Tuning a minibinder against an actinomycete START domain protein

A lysine stands out from a loop between two strands of the target, a positive charge in a site otherwise rich in acidic and hydrophobic side chains. The target is a coenzyme Q-binding protein COQ10 START domain-containing protein from Actinomycetes, and the binder is a 76-residue minibinder with three helices. Every structure and every effect on binding described here is computed, not measured.

Target sequence: MHVVHSTCPGAGTADAVWKVLTDCEAFPDFMEGVNEVTISGEDGDRRTSSWVVELKGSEMEWDQEDVLDPERRRWEFRQSDGDLAHYEGYWQVVEDGGTAALELKVEFDVGLPMVAEMIHPAVAKALERYQRDIVEQSA

Starting binder sequence: RRRRRRRRRRRRRRRRRRRRREFLGPSGRRPRRLRRWKRFLENLFEEAASKNDDSDDSADRILRALEALEELLRSV

Modelled complex:
Amino acid sequence: MHVVHSTCPGAGTADAVWKVLTDCEAFPDFMEGVNEVTISGEDGDRRTSSWVVELKGSEMEWDQEDVLDPERRRWEFRQSDGDLAHYEGYWQVVEDGGTAALELKVEFDVGLPMVAEMIHPAVAKALERYQRDIVEQSA
Amino acid sequence: RRRRRRRRRRRRRRRRRRRRREFLGPSGRRPRRLRRWKRFLENLFEEAASKNDDSDDSADRILRALEALEELLRSV
């Protein structure tokens, strides 16, 4: 089990960060390493989405269930099927005065103990890079 | 135009991946997951080996991890 818990400050408004974050099908347009994101279903505050990202030249794939709360500017997610054994967390927009930051907390496990120490740092680094890219796009 | 063409290309790739996943049952999808992580490790190993840093045994650790993963692949 590996945990990433990081907050990235930005220069944009909370609404700007939330808009970029939740328009996730656009991620491949500005985020290196994110090849495809597809929202496959929506029902109220719930979404299902499919993701393809590249790590060290290999494409990783997963499906995920999303719960969005626009009033809190919070997006909770969980892998339903994919290349990790465990992947669950949230995005949270945090407002401080006139600008906003983006919080990420995620737990994950590749489920392959013999290789976890090689894989988990790369996954963590990619997630933090995505976080920065979202914040920068929203400024 | 270019943006819509990229979206259409992405939709075609997604449909092909979904069809392949549906054809392969859960037991067939597990080896594909392992092969994707194997490729990741192969690329990580090549990167580490090309650094030419004898004080860091990262390449040796990655190679041992690859051998363990290959053994697991042979068992499935």
């Amino acid at each position: 089990m590996h945990v990433v818990h990081s907050t990235c400050p930005g220069a944009g408004t909370a609404d700007a960060v939330w808009k970029v974050l939740t328009d996730c099908e656009a991620f491949p347009d500005f985020m290196e390493g994110v090849n495809e994101v597809t929202i496959s279903g929506e029902d109220g505050d719930r979404r299902t989405s499919s993701w393809v990202v590249e790590l060290k030249g290999s494409e990783m794939e997963w499906d995920q269930e999303d719960v969005l709360d626009p009033e809190r500017r919070r997006w909770e997610f969980r892998q339903s099927d994919g290349d990790l054994a465990h992947y669950e967390g949230y995005w949270q927009v945090v407002e401080d005065g006139g600008t906003a930051a983006l919080e990420l907390k995620v737990e994950f496990d590749v489920g392959l103990p013999m290789v976890a120490e090689m894989i988990h740092p790369a996954v963590a680094k990619a997630l933090e890079r995505y976080q920065r890219d979202i914040v920068e796009q929203s400024a | 135009r270019r943006r819509r063409r990229r979206r259409r290309r992405r939709r075609r790739r997604r449909r092909r991946r979904r069809r392949r996943r549906e054809f392969l049952g859960p037991s067939g999808r597990r080896p594909r997951r392992l092969r994707r992580w194997k490729r990741f490790l192969e690329n990580l190993f090549e990167e580490a080996a090309s650094k030419n840093d004898d004080s860091d045994d990262s390449a040796d650790r990655i190679l041992r991890a690859l051998e363990a993963l290959e053994e697991l692949l042979r068992s499935v």

The lysine is the target's Lys56. The binder's second helix runs past it and covers a hydrophobic patch that includes the target's Leu55, Val110, Leu112 and Ile119. The arginine-rich first helix lies across acidic strands, and the third helix touches the target's Met114 and Met118. Each trial makes one or more mutations in the parent, meaning the best design so far, and is compared with it.

Does Ile62Leu sacrifice binding strength? Yes, predicted strength drops. In the binder's third helix, isoleucine and leucine both rest against the target's Met118. They have the same size and differ in where they branch, so the fit may be sensitive to shape, but the contacts offer no clear explanation. The starting design remains the parent.

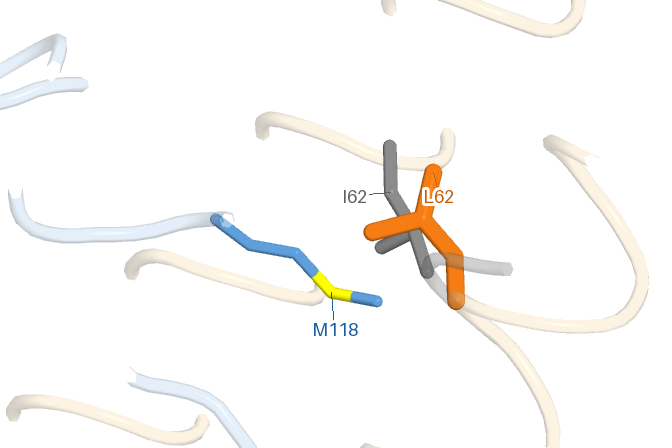
Ile62Leu beside the target's Met118, with the old side chain in gray, the new one in orange and target residues in blue. Only one of the repeated predictions is pictured each time, with dashes for its possible hydrogen bonds; only those that persist from model to model count as bonds in the text.

Should Arg36Lys, Trp37Leu and Asn43Thr go into the affinity-maturation round? Yes, together they are predicted to boost binding. All lie in the binder's second helix. Lys36 keeps the arginine's hold on the target's Ser58, Met60 and Asp83, and adds a hydrogen bond to the Glu59 backbone and a salt bridge to Glu61. Leu37 gives up the tryptophan's reach to the target's Leu55, Met60, Asp83 and Leu84, and settles against Val110, Leu112 and Ile119. Thr43, like the asparagine, hydrogen-bonds to the backbone of the target's Lys56.

Slimmer side chains may let the helix seat more comfortably, though no single mutation can be credited. All three are carried forward in the new parent.

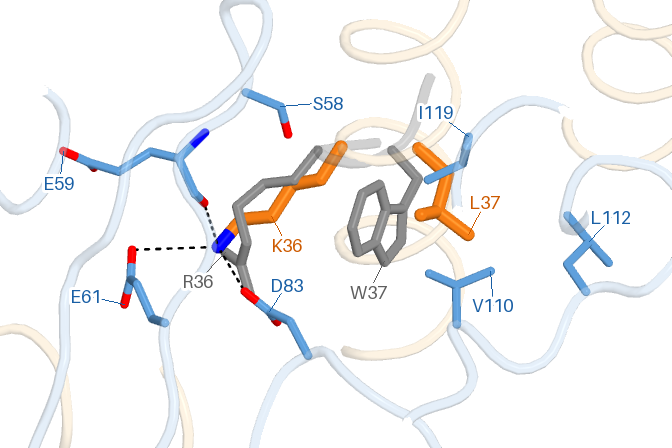
Trp37Leu and Arg36Lys with the target's Ser58, Glu59, Glu61, Asp83, Val110, Leu112 and Ile119.

What does Arg39Ile do to binding? Nothing notable, as predicted binding holds steady. In the binder's second helix, Arg39 lies against the target's Gly57 and Ser58 and hydrogen-bonds to the Gly57 backbone. Isoleucine loses the bond but covers the same residues, which suggests that the bond adds little. The parent keeps its arginine.

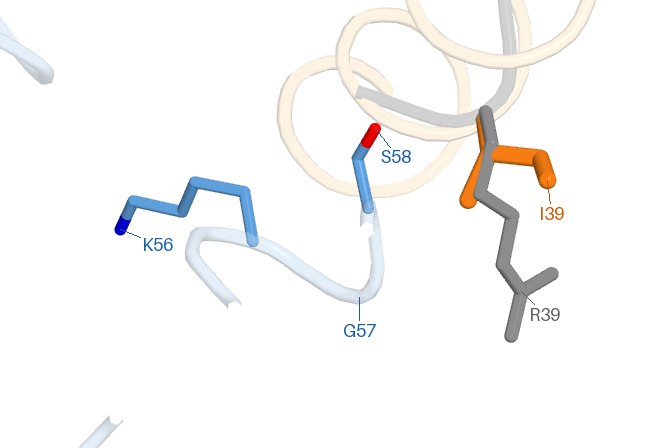
Arg39Ile near the target's Lys56, Gly57 and Ser58.

Would Arg11Val, Leu44Gly and Glu47Tyr be a step backward for this binder? Yes, predicted binding worsens sharply, and the variant cannot be placed on the target with confidence. In the parent, Arg11 of the first helix only grazes the target's Thr38. In the second helix, Leu44 leans on the target's Lys56 and Ile119, and Glu47 forms a salt bridge with Lys56. Glycine removes a hydrophobic side chain and tends to loosen a helix, while tyrosine removes the negative charge. Either could be responsible, and the set is dropped.

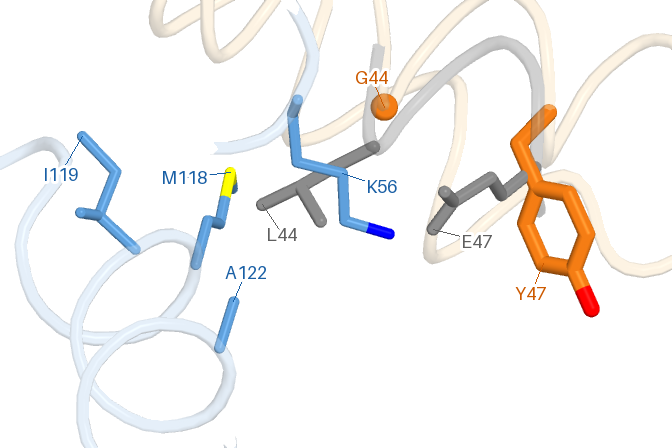
Leu44Gly and Glu47Tyr with the target's Lys56, Met118, Ile119 and Ala122.

Does Arg11Phe cost any binding strength? No, strength is preserved in the prediction. The arginine's faint touch on the target's Thr38 gives way to a phenylalanine with no lasting target contact. Salt bridges from the binder's Arg3 and Arg7 to the target's Asp23 and Glu25 also disappear, so this end of the first helix seems to contribute little. The parent is unchanged.

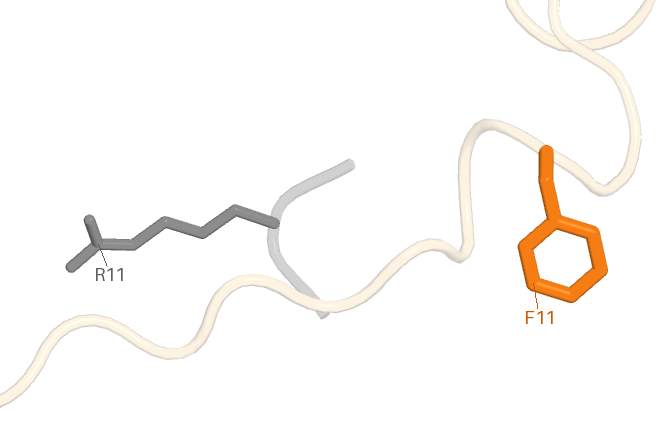
Arg11Phe, with the old binder laid onto the new pose and no target residue close enough to draw.

Do Arg3Tyr, Lys36Arg and Leu69Val belong in the affinity-maturation round? No, they are expected to undermine binding. Tyr3, in the first helix, loses the salt bridge to the target's Asp23. The restored Arg36 keeps the lysine's salt bridges to the target's Glu61 and Asp83, though it no longer nestles against Asp83. In the third helix, Leu69 brushes the target's Leu112 and Met114, and valine brushes Leu112 and Val115. The binder also shifts on the target, and the loss cannot be assigned to one mutation.

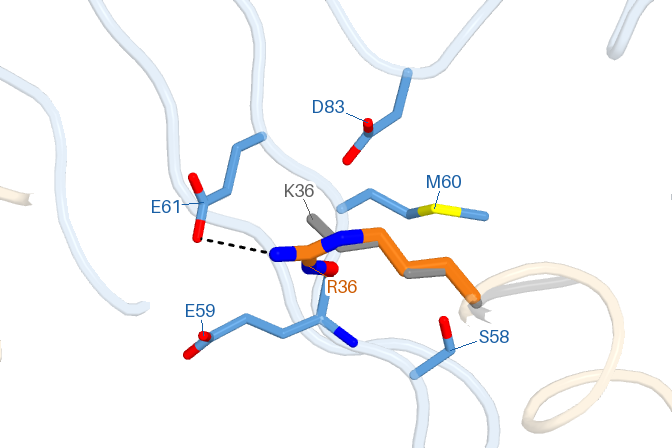
Lys36Arg among the target's Ser58, Glu59, Met60, Glu61 and Asp83.

How does Arg13Phe affect binding? Predicted binding stays about level. In this parent, Arg13 of the first helix only just reaches the target's Glu36, and phenylalanine finds no stable partner. Salt bridges from the binder's Arg3, Arg6 and Arg7 vanish without evident cost, another sign that they are dispensable. The mutation is not adopted.

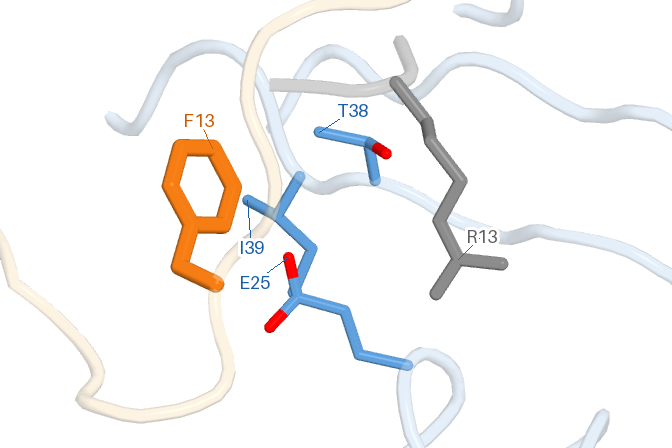
Arg13Phe with the target's Glu25, Thr38 and Ile39, the old binder laid onto the new pose.

Would Phe40Trp set this binder back? Yes, modelled binding becomes far worse. Phe40, in the binder's second helix, sits among the target's Leu55, Lys56, Ser58, Ile119, Ala122 and Val123. Tryptophan reaches the target's Met60 but loses Ser58 and Ala122, and the binder's Leu37 and Arg39 come away from the target's Ile119 and Ser58, respectively. The larger ring probably overfills the pocket and disturbs its neighbors. Phenylalanine stays.

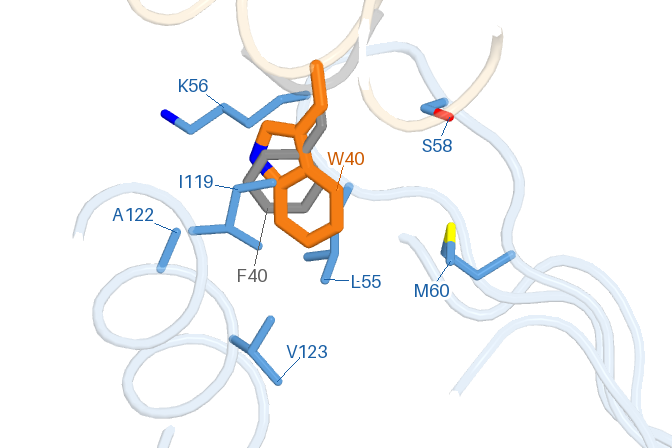
Phe40Trp with the target's Leu55, Lys56, Ser58, Met60, Ile119, Ala122 and Val123.

Does Leu69Ala sacrifice binding strength? Yes, the computed strength falls. The leucine's light touch on the target's Leu112 and Met114 is gone with alanine, and the binder's Ala65 loses contact with the target's Met118. So little direct contact hardly explains the result, but leucine may help hold the third helix in position. The parent keeps it.

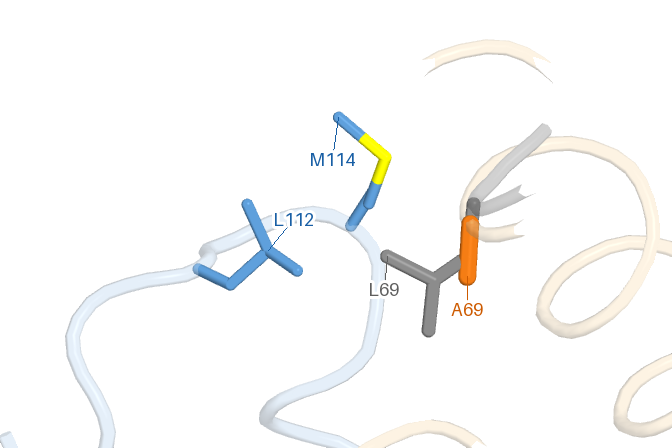
Leu69Ala near the target's Leu112 and Met114.

Should Arg14Met, Arg21Val and Leu34Asn go forward to affinity maturation? No, they are predicted to undermine binding severely. In the first helix, Arg14 lies on the target's Thr38, Ser40 and Ser50, and Arg21 forms salt bridges with Glu61, Asp63 and Asp81. Neither replacement keeps a steady contact. In the second helix, Asn34 sits more closely against the target's Leu112 than leucine does. Leaving the acidic cluster without Arg21 is a plausible cause, although this trial does not isolate it.

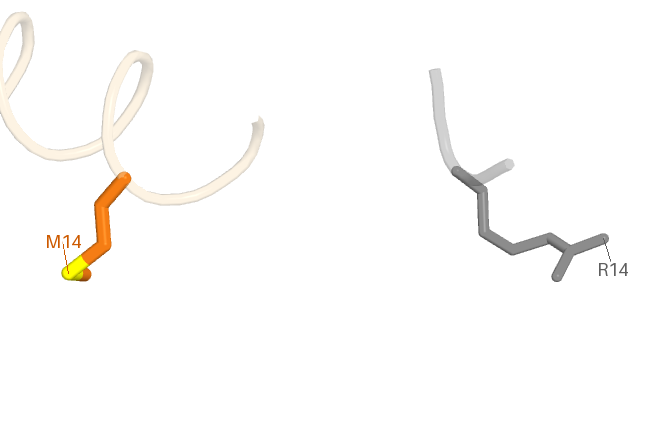
Arg14Met, with the old binder laid onto the new pose and no target residue within drawing range.

What do Arg10Ile, Leu37Thr and Arg39Glu do to binding? They weaken predicted binding greatly, leaving no reliable bound structure. In the parent, Arg10 of the first helix pairs with the target's Glu25 and touches Glu36, Leu37 meets Val110, Leu112 and Ile119, and Arg39 lies along Gly57 and Ser58. Threonine is small and polar for that hydrophobic patch, and glutamate brings negative charge toward an acidic target. Both are reasonable suspects, and none of the mutations is kept.

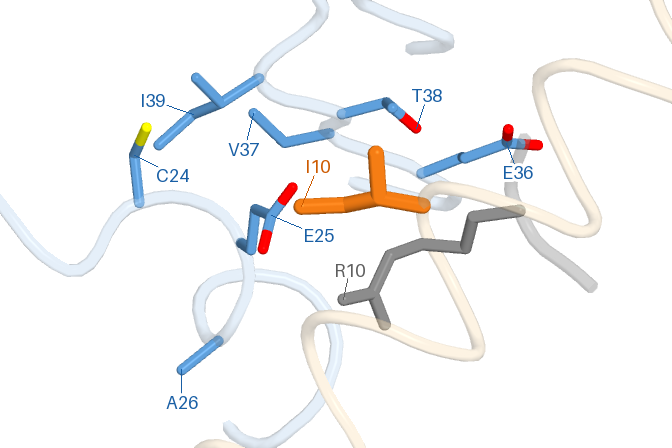
Arg10Ile with the target's Glu25, Glu36, Thr38 and nearby residues, the variant laid onto the parent's pose.

Would Arg10Pro be a step backward? No, the prediction looks more like standing still. Proline gives up the arginine's contacts with the target's Glu25 and Glu36, and the salt bridges of the binder's Arg3, Arg6 and Arg7 go too. Proline usually disrupts a helix, so its acceptance suggests that the interface depends little on this early stretch. The parent stays as it is.

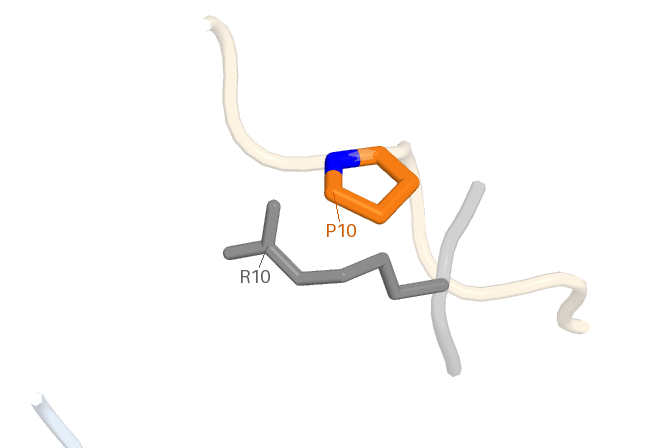
Arg10Pro, with the old binder laid onto the new pose and no target residue near enough to show.

Do Arg32Lys, Lys36Asp and Glu47Gln give up binding strength? Yes, predicted strength collapses, and no trustworthy complex emerges. These second-helix positions all form salt bridges in the parent: Arg32 with the target's Glu61, Lys36 with Glu61 and Asp83, and Glu47 with Lys56. Lysine at 32 conserves the charge, but aspartate at 36 would face like charges, and glutamine at 47 is neutral. Broken charge pairing is the likely cause, with each mutation's share unknown. The set is discarded.

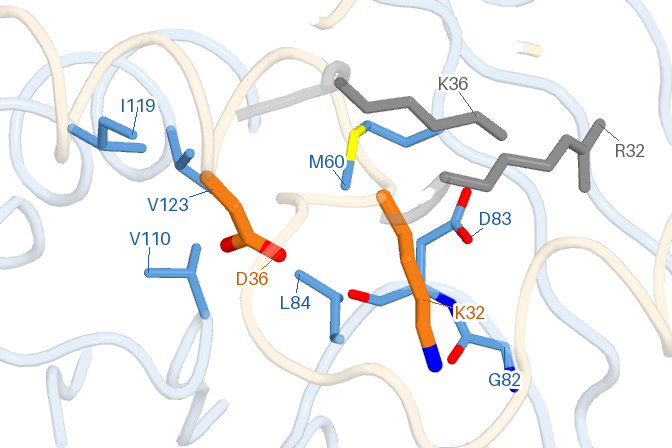
Lys36Asp and Arg32Lys with the target's Met60, Asp83, Leu84, Val110 and nearby residues, the variant laid onto the parent's pose.

Should Arg14Val go into the affinity-maturation round? Yes, it is predicted to boost binding. Valine keeps the arginine's contacts with the target's Thr38 and Ser50 and lets go of Ser40. Around it, the binder's Arg10 reaches the target's Thr38, Arg13 pairs with Glu36 and Arg17 hydrogen-bonds to Ser50, although Arg3, Arg6 and Arg17 lose salt bridges. These threonine and serine side chains offer no charge for an arginine to pair with, and a compact residue may let the helix lie more snugly on the strands. This variant becomes the parent.

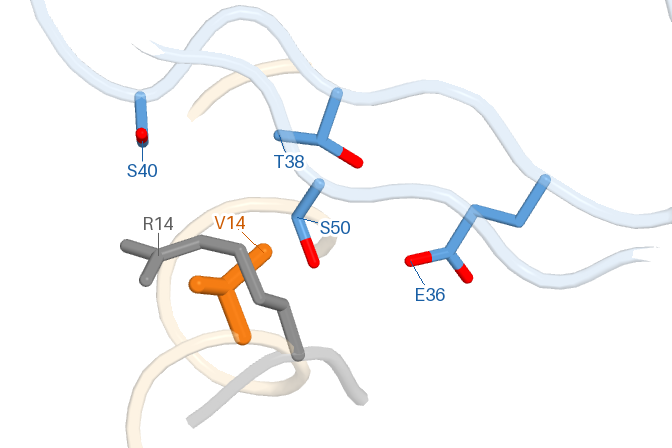
Arg14Val with the target's Glu36, Thr38, Ser40 and Ser50.

What do Arg39Ile, Phe45Tyr and Leu69Ile do to binding? They weaken it in the prediction. Ile39 covers the target's Gly57 and Ser58 as arginine does, and position 45 of the second helix has no steady target contact with either ring. Ile69 presses on the target's Leu112 and Val115 where leucine only skims the surface, but the binder's Arg10 and Arg13 lose their salt bridges. Arg39Ile alone is neutral in the earlier parent, so suspicion falls on the other two, perhaps through packing within the binder. The parent is retained.

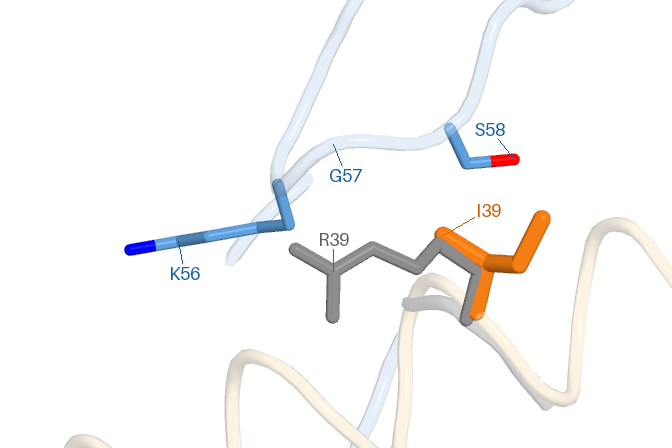
Arg39Ile beside the target's Lys56, Gly57 and Ser58.

Would Arg33His be a step backward for this binder? Yes, modelled binding worsens. From the second helix, Arg33 hydrogen-bonds to the backbones of the target's Asp83 and Val110, linking two loops. Histidine still bonds to Asp83 but loses Val110, and the binder changes position, breaking the salt bridges of its Arg10 and Arg13. The shorter side chain probably cannot span the gap, and arginine stays.

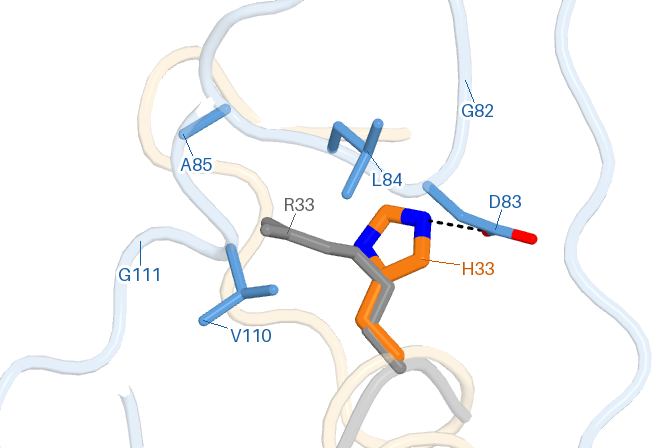
Arg33His with the target's Gly82, Asp83, Leu84, Ala85, Val110 and Gly111.

Does Phe40Val sacrifice binding strength? Yes, predicted strength declines. Valine retains the target's Leu55, Lys56 and Ile119 but no longer reaches Ser58, Ala122 or Val123. The binder shifts, and its Arg10 and Val14 leave the target's Thr38. Where tryptophan seems too large for the pocket, valine seems too small, and it is also less suited to a helix. It is not carried forward.

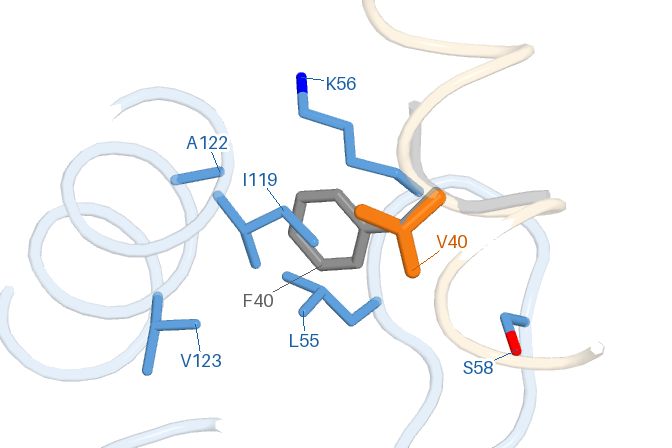
Phe40Val among the target's Leu55, Lys56, Ser58, Ile119, Ala122 and Val123.

Is Glu47Phe one for the affinity-maturation round? No, it is expected to undermine binding badly. Glutamate lies against the target's Lys56 and pairs with its charge, whereas phenylalanine makes only glancing contact. The binder moves, and its Val14 loses the target's Thr38 and Ser50. This lone mutation suggests that the salt bridge anchors the second helix, which also fits the large losses in the sets containing Glu47Tyr and Glu47Gln.

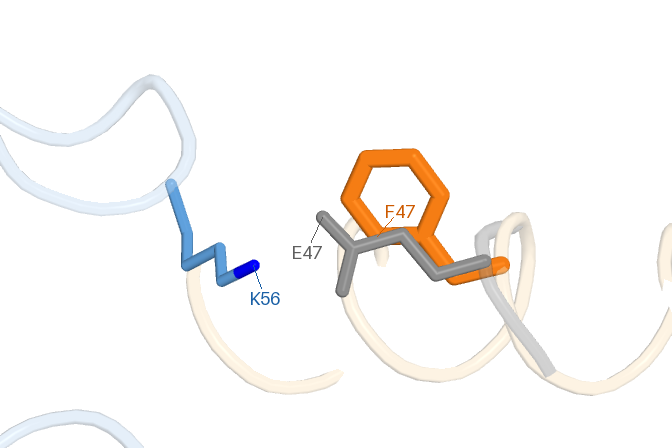
Glu47Phe beside the target's Lys56.

What does Phe40Leu do to binding? Nothing notable, with predicted binding about the same. Leucine loses the target's Ala122 and Val123 but keeps Leu55, Lys56, Ser58 and Ile119. Unlike valine and tryptophan, it preserves the Ser58 contact, so a hydrophobic side chain of suitable size seems to matter more than an aromatic ring. The parent keeps phenylalanine.

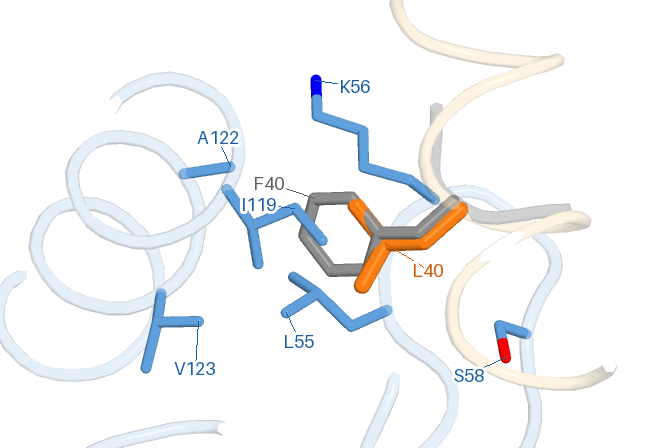
Phe40Leu with the target's Leu55, Lys56, Ser58, Ile119, Ala122 and Val123.

The best design overall carries Arg14Val, Arg36Lys, Trp37Leu and Asn43Thr. It is predicted to be far better than the starting binder, and its interface is modelled with confidence.

Final binder sequence: RRRRRRRRRRRRRVRRRRRRREFLGPSGRRPRRLRKLKRFLETLFEEAASKNDDSDDSADRILRALEALEELLRSV

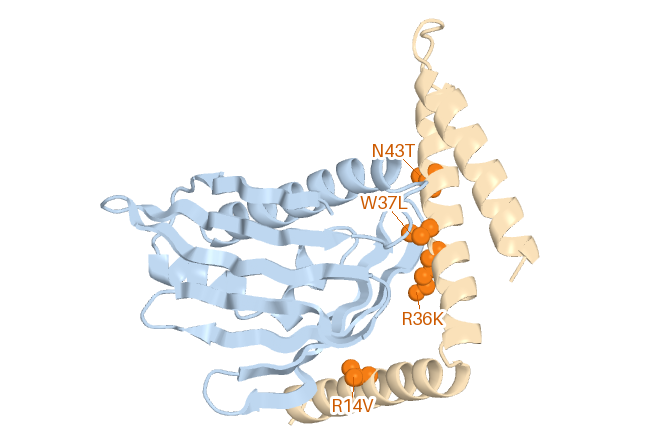
The whole final complex, with the target in pale blue, the binder in pale orange and the side chains that differ from the start as orange spheres.

The predictions favor an interface built on the binder's second helix. The clearest preferences are glutamate at 47 for the target's Lys56, phenylalanine or leucine at 40 for the pocket around Leu55 and Ile119, and arginine at 33 to link Asp83 and Val110. Lysine at 36 against the target's acidic residues, leucine at 37 on its hydrophobic patch and threonine at 43 by its Lys56 are favored as a group. Support for the binder's Leu44 and Arg21 likewise comes only from their contacts and from combined mutations.

In the first helix, the predictions favor a compact valine at 14 over the target's Thr38 and Ser50, and in the third they favor keeping Ile62 and Leu69. Binder positions 10, 11, 13 and 39 tolerate the single replacements tried before Val14 is in place. The changes to avoid are removing the negative charge at 47, overfilling or underfilling the pocket at 40, shortening the side chain at 33 and, less certainly, placing acidic residues at 36 or 39, close to the target's own negative charges.